# Recognizing a helical face of ribosomal protein S16

A surface that mixes carboxylates with hydrocarbon poses a chemical problem: a binder must cover the nonpolar groups without leaving the charges stripped of water and unpaired. The 30S ribosomal protein S16 from Fokinia presented such a surface to a nanobody, with glutamates set among leucine, isoleucine, phenylalanine and methionine. Every binding verdict here rested on scoring the interface of a predicted structure, so neither structures nor outcomes were measured.

Target sequence: MSLKIRLARTRGKPFRIVAADVRAPRDGKFKYNLGYYNPVLNCEPSDKFKIDLEKAEFLISQGAQVSKRVAKLMSLCTEKNIIKR

Starting nanobody: QVQLVESGGGLVQPGGSLRLSCAASGFTSSTYSMGWFRQDPGKEREFVAALSAIGGYPAYADSVKGRFTISRDNAKNTLYLQMNNPKPEDTAVYYCARTKVGYNYRDARDADYWGQGTQVTVSS

Residues were numbered sequentially along each chain, without an antibody numbering scheme. In the starting model, the nanobody's CDR2 loop gathered around target Glu57, while CDR3 reached from target Ile60 to Glu79. All mutations were in the nanobody, and each mutant was compared with the parent sequence, the best design up to that point.

## 1. Y57L and Y103L

With Y57L and Y103L, predicted binding was weaker. In CDR2, Tyr57 had lain against target Glu54, Glu57, Phe58 and Ser61; in CDR3, Tyr103 had rested on target Ala71. Leucine may have covered these surfaces less well, although the mutant gave no reliable pose to inspect.

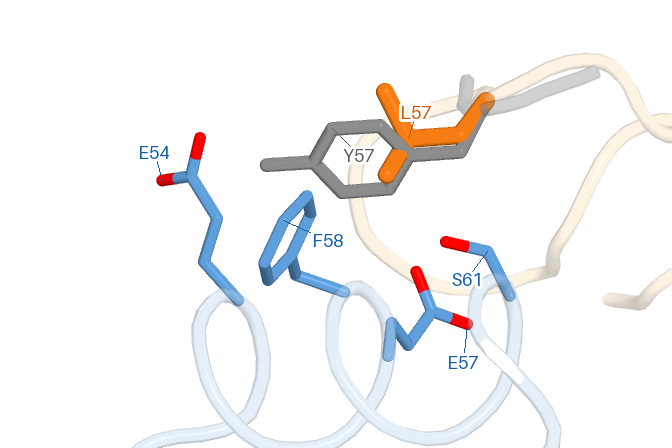
Y57L overlaid on the parent's pose near target Glu54, Glu57, Phe58 and Ser61, with the old side chain gray, the new one orange and target residues blue. Throughout, dashed lines are the polar contacts of just the one model drawn; some don't hold up in repeat predictions, and the text doesn't count them.

## 2. Y32N and Y103V

The Y32N, Y103V mutant scored below the parent sequence. Tyr32, in CDR1, had no steady target contact, and the short Val103 might have fallen short of target Ala71. With the pose uncertain, neither mutation could be singled out.

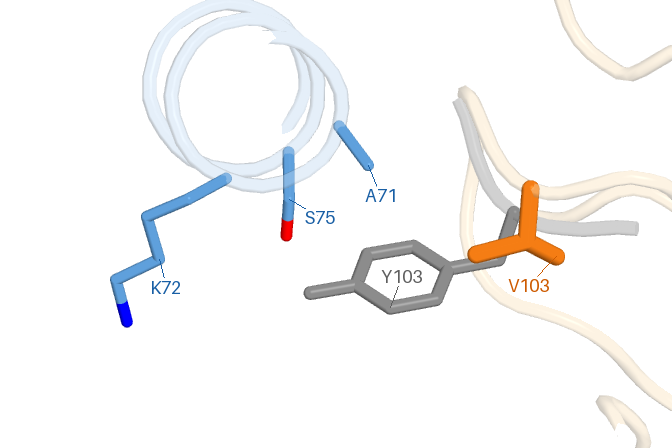
Y103V beside target Ala71, Lys72 and Ser75.

## 3. Y32F and A53G

Combining Y32F with A53G weakened predicted binding. Nanobody Ala53 had hydrogen-bonded to target Glu57 through its backbone, which glycine could also do, and Phe32 lacked only a hydroxyl. The old contacts thus explained little, and the new ones could not be established.

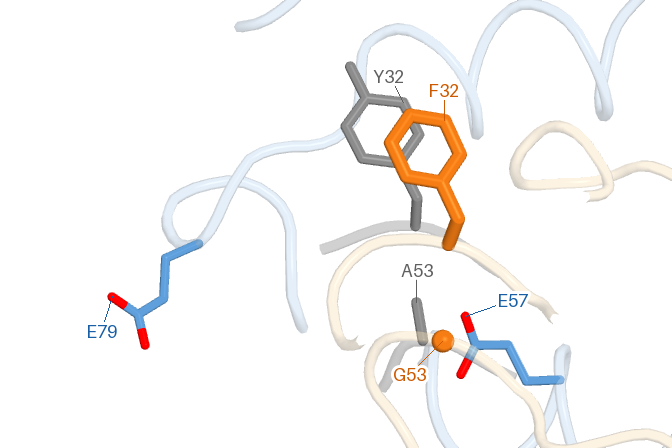
A53G and Y32F with target Glu57 and Glu79.

## 4. I54Y and Y57K

Predicted binding was far weaker with I54Y and Y57K. Ile54, in CDR2, had nestled against target Leu53, Glu54, Glu57 and Thr78, with a backbone hydrogen bond to Glu57. No convincing complex emerged. Lysine might seem suited to nearby glutamates, but it could not reproduce the flat face of nanobody Tyr57.

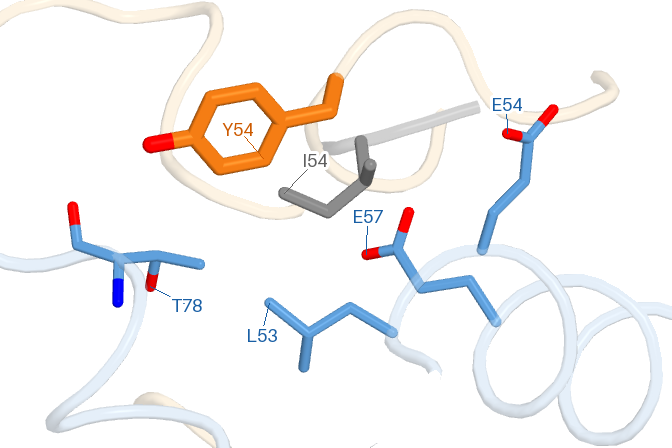
I54Y overlaid on the parent's pose near target Leu53, Glu54, Glu57 and Thr78.

## 5. S52N and Y57F

S52N with Y57F scored far below the parent sequence. In CDR2, Ser52 had hydrogen-bonded to target Glu57, and the longer asparagine may have disturbed that geometry. Phe57 kept a ring but offered no hydroxyl to its polar surroundings. Without a trustworthy pose, both explanations remained conjecture.

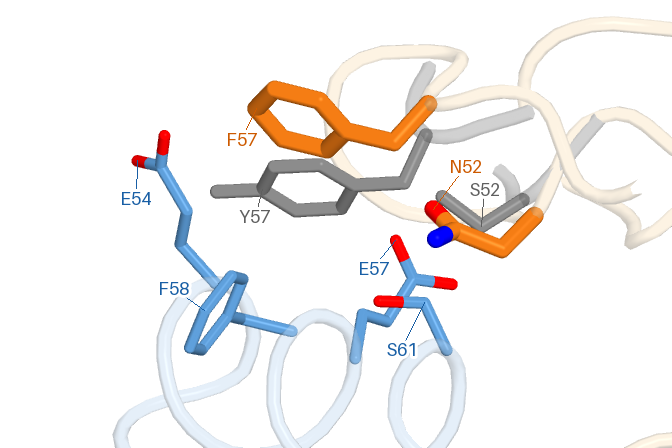
Y57F and S52N overlaid on the parent's pose near target Glu54, Glu57, Phe58 and Ser61.

## 6. V101L and R106S

The CDR3 pair V101L and R106S gave weaker predicted binding. Val101 had fitted against target Glu57, Met74 and Thr78, and Arg106 had hydrogen-bonded to the backbone of target Ile60 and Ser61. The mutant's placement was uncertain, but leucine may have fitted less snugly, and serine lacked arginine's reach.

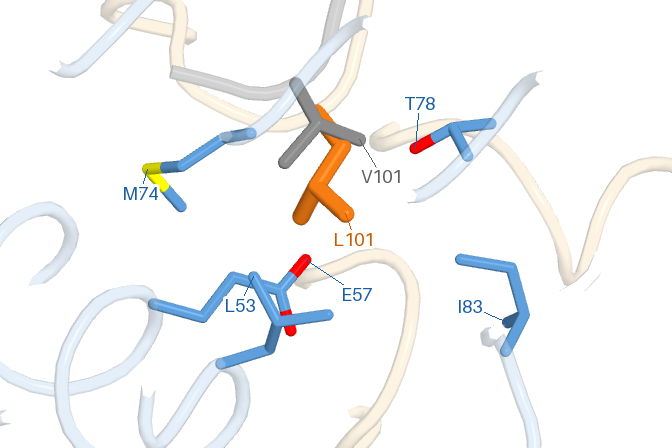
V101L among target Leu53, Glu57, Met74 and Thr78.

## 7. Y105E and R106I

Y105E and R106I together left predicted binding far weaker. The first put a charge where a CDR3 ring had covered target Ile60; the second removed the side-chain donors that had reached the target backbone. Either could have been costly, and no dependable pose was found.

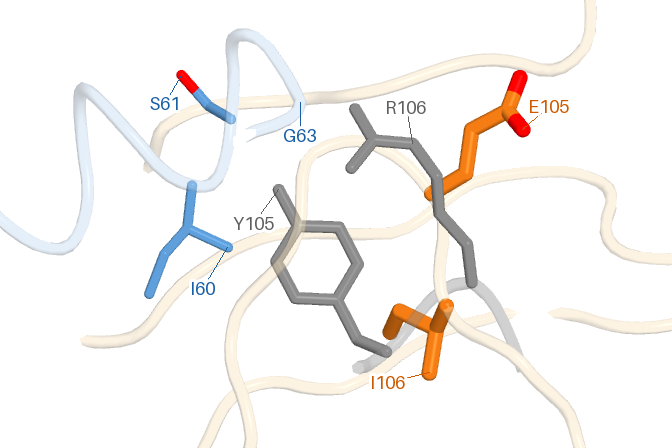
Y105E and R106I overlaid on the parent's pose near target Ile60, Ser61 and Gly63.

## 8. G102Y and Y105M

The mutant carrying G102Y and Y105M fell far below the parent sequence. Gly102, in CDR3, had grazed target Ile60, Val66, Ala71 and Met74, perhaps leaving no room for a ring. Met105 also replaced the aromatic cover on target Ile60. The model could not place this mutant confidently.

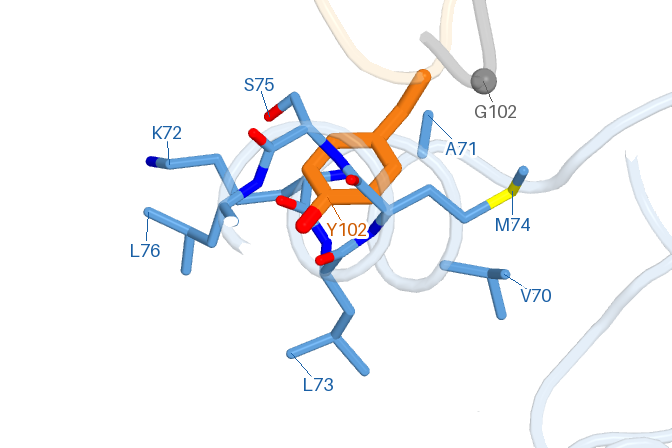
G102Y overlaid on the parent's pose near target Ala71, Met74 and Ser75.

## 9. G55F and K100N

With G55F and K100N, predicted binding was stronger, and this mutant became the parent sequence. In CDR2, Phe55 kept glycine's backbone hydrogen bond to target Glu57 and added packing against Leu53, Glu54 and Glu57. In CDR3, Asn100 gave up lysine's contact with target Ser75 and its salt bridge to Glu79.

Nanobody Ala53 lost its bond to target Glu57, Ile54 its packing there, and Tyr57 its contact with target Ser61. The new ring plausibly outweighed these losses by covering leucine and the glutamates' methylene groups, though G55F was not tested alone.

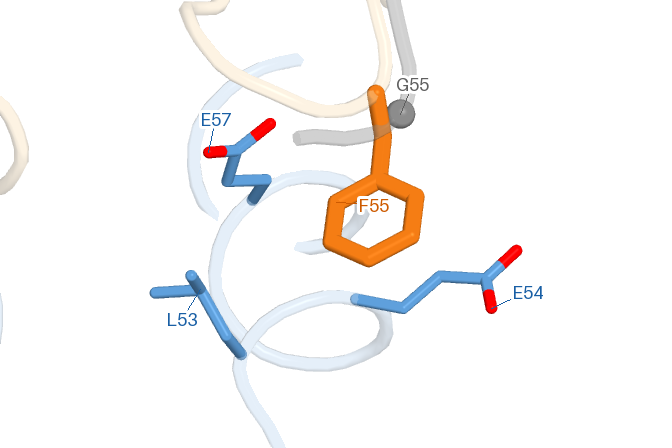
G55F beside target Leu53, Glu54 and Glu57.

## 10. Y57P and Y105H

Y57P with Y105H scored far below the new parent sequence. In that parent, nanobody Tyr57 also hydrogen-bonded to target Glu54, and Tyr105 to the backbone of target Ser61. Proline offered neither an aromatic face nor a donor, and histidine was shorter than tyrosine. The resulting pose was unreliable.

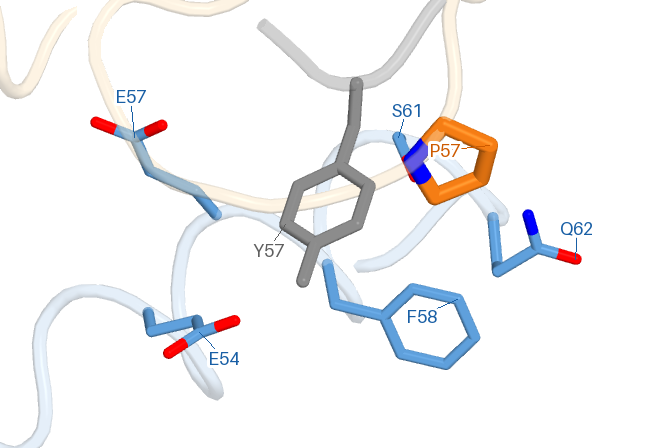
Y57P overlaid on the parent's pose near target Glu54, Glu57 and Phe58.

## 11. A53G and Y57G

Predicted binding became far weaker with A53G and Y57G. Nanobody Ala53 now only brushed target Glu57, whereas Tyr57 engaged target Glu54, Glu57 and Phe58. Losing the tyrosine seemed the likelier cause, although two glycines might also have loosened CDR2. No firm pose settled the matter.

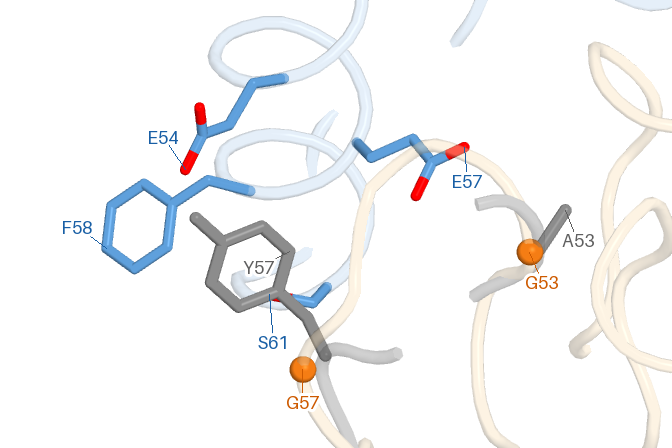
Y57G and A53G overlaid on the parent's pose near target Glu54, Glu57 and Phe58.

## 12. A59Y and G102F

A59Y and G102F placed the mutant far below the parent sequence. Ala59, in CDR2, had skimmed target Ser61, and Gly102 lay close to target Val66, Ala71 and Met74. The binding mode was unresolved, but a second poor result with a ring at nanobody position 102 suggested crowding.

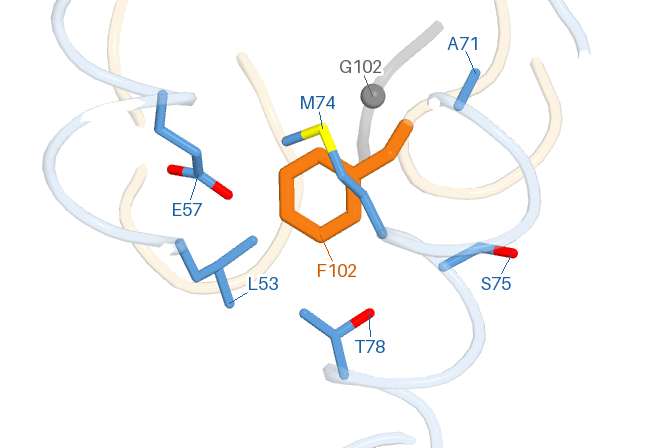
G102F near target Ala71, Met74, Ser75 and Thr78.

## 13. Y103F and Y105H

For Y103F with Y105H, predicted binding was weaker. Nanobody Phe103 still rested on target Ala71. His105 touched target Ile60 and Ser61 but lacked tyrosine's hydrogen bond to the Ser61 backbone, and neighboring Arg106 lost its bond to the Ile60 backbone. Nanobody Ile54 also exchanged contact with target Leu53 for Glu57. The missing hydrogen bonds offered the simplest explanation.

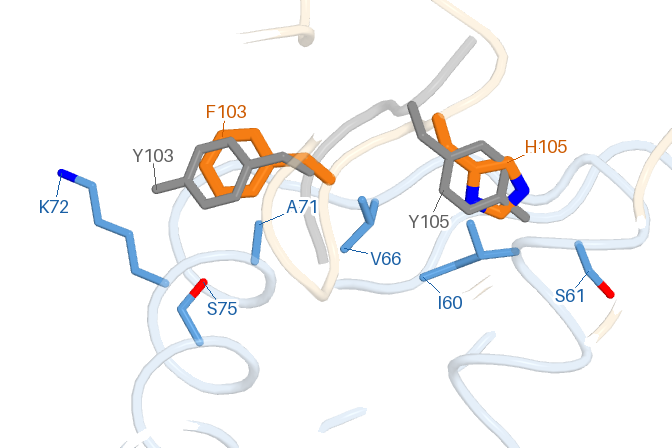
Y103F and Y105H with target Ile60, Ser61 and Ala71.

## 14. F55K and V101I

The F55K, V101I mutant scored far below the parent sequence. Nanobody Lys55 touched only target Glu54, without a salt bridge, surrendering the packing on Leu53 and Glu57 and the backbone hydrogen bond. Ile101 kept target Met74 but lost Thr78. Nanobody Tyr57 slipped from target Glu54 toward Ser61, and Tyr105 lost its hydrogen bond. Opposite charge apparently could not replace a well-fitted ring.

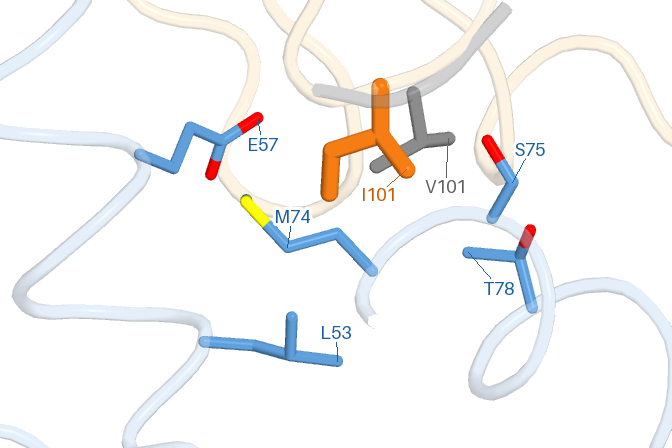
V101I near target Met74, Ser75 and Thr78.

## 15. F55V and Y103R

F55V plus Y103R made predicted binding far weaker. Valine was probably too short to span target Leu53, Glu54 and Glu57 as Phe55 had, while Arg103 brought charge to the former contact with nonpolar target Ala71. Neither idea could be checked against a credible pose.

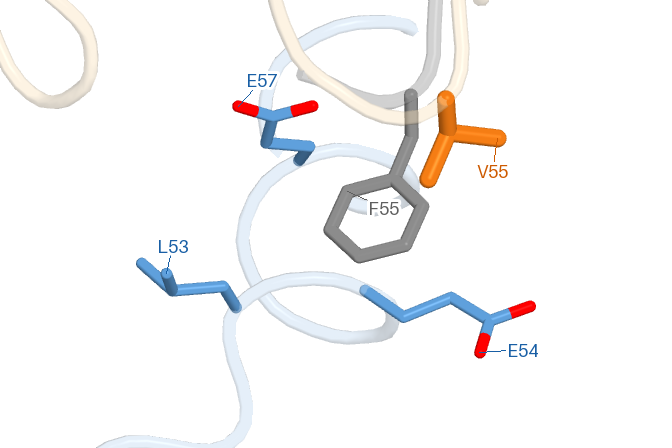
F55V beside target Leu53, Glu54 and Glu57.

## 16. T31H and M34S

The CDR1 mutations T31H and M34S scored above the parent sequence and were carried forward. Thr31 had scarcely reached target Thr78; the longer His31 hydrogen-bonded to it and leaned on Glu79. Nanobody Ile54 regained contact with target Glu57. Neither Met34 nor Ser34 steadily touched the target, so histidine was the likelier contributor, though an indirect effect of M34S remained possible.

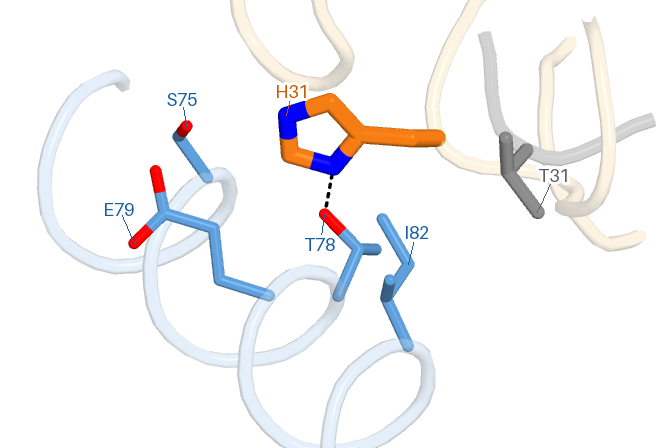
T31H beside target Thr78 and Glu79.

## 17. S52T and I54R

Predicted binding was stronger with S52T and I54R, and both were kept. Nanobody Thr52 preserved serine's hydrogen bond and packing with target Glu57. Arg54 gave up isoleucine's packing on target Glu57 and Thr78, but retained Leu53 and the backbone bond to Glu57, and added a salt bridge to Glu79. Its hydrocarbon stem and charged tip plausibly suited this mixed surface, although the two mutations were not separated.

Nanobody Tyr105 shifted its hydrogen bond from the backbone of target Ser61 to that of Ile60. Val101 lost contact with target Thr78, and Tyr103 with Ala71.

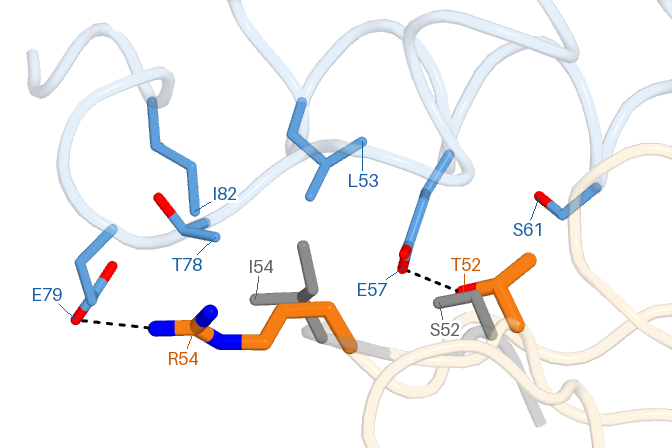
I54R and S52T with target Leu53, Glu57 and Glu79.

## What this target asked of a binder

The best design carried T31H, M34S, S52T, I54R, G55F and K100N. It scored far above the starting nanobody, with a confidently predicted interface.

Final nanobody: QVQLVESGGGLVQPGGSLRLSCAASGFTSSHYSSGWFRQDPGKEREFVAALTARFGYPAYADSVKGRFTISRDNAKNTLYLQMNNPKPEDTAVYYCARTNVGYNYRDARDADYWGQGTQVTVSS

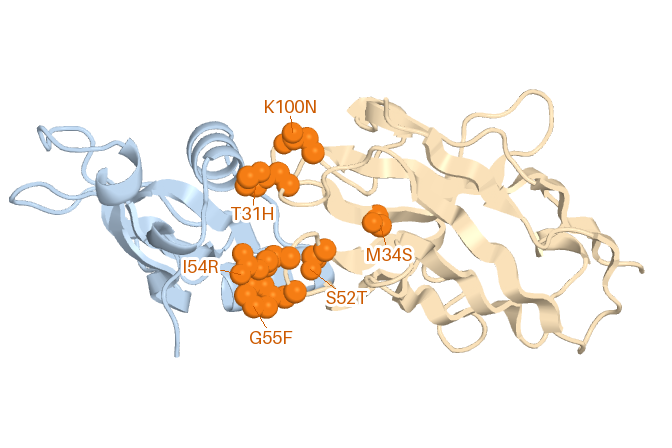
The final complex, with the target pale blue, the nanobody pale orange and side chains differing from the start as orange spheres.

The predictions favored a CDR2 built around target Glu57, with a small hydroxyl side chain at nanobody position 52 and backbone hydrogen bonds from 54 and 55. They favored arginine at 54, spanning target Leu53 and Glu79; phenylalanine at 55, covering target Leu53 and the neighboring glutamates; and tyrosine at 57, packing against target Phe58 while hydrogen-bonding to Glu54.

In CDR3, they favored compact Val101 against target Met74, Tyr105 over Ile60, and Arg106 donating to the backbone of Ile60 and Ser61. Nanobody His31 and Tyr103 belonged to the best design, but their contacts did not persist in its final interface.

Because mutations came in pairs, the warnings for individual positions were inferences. The predictions argued against replacing nanobody Tyr57, Tyr103, Tyr105 or Arg106, putting a ring at Gly102, or trading aromatic packing for a lysine merely because glutamates lay nearby.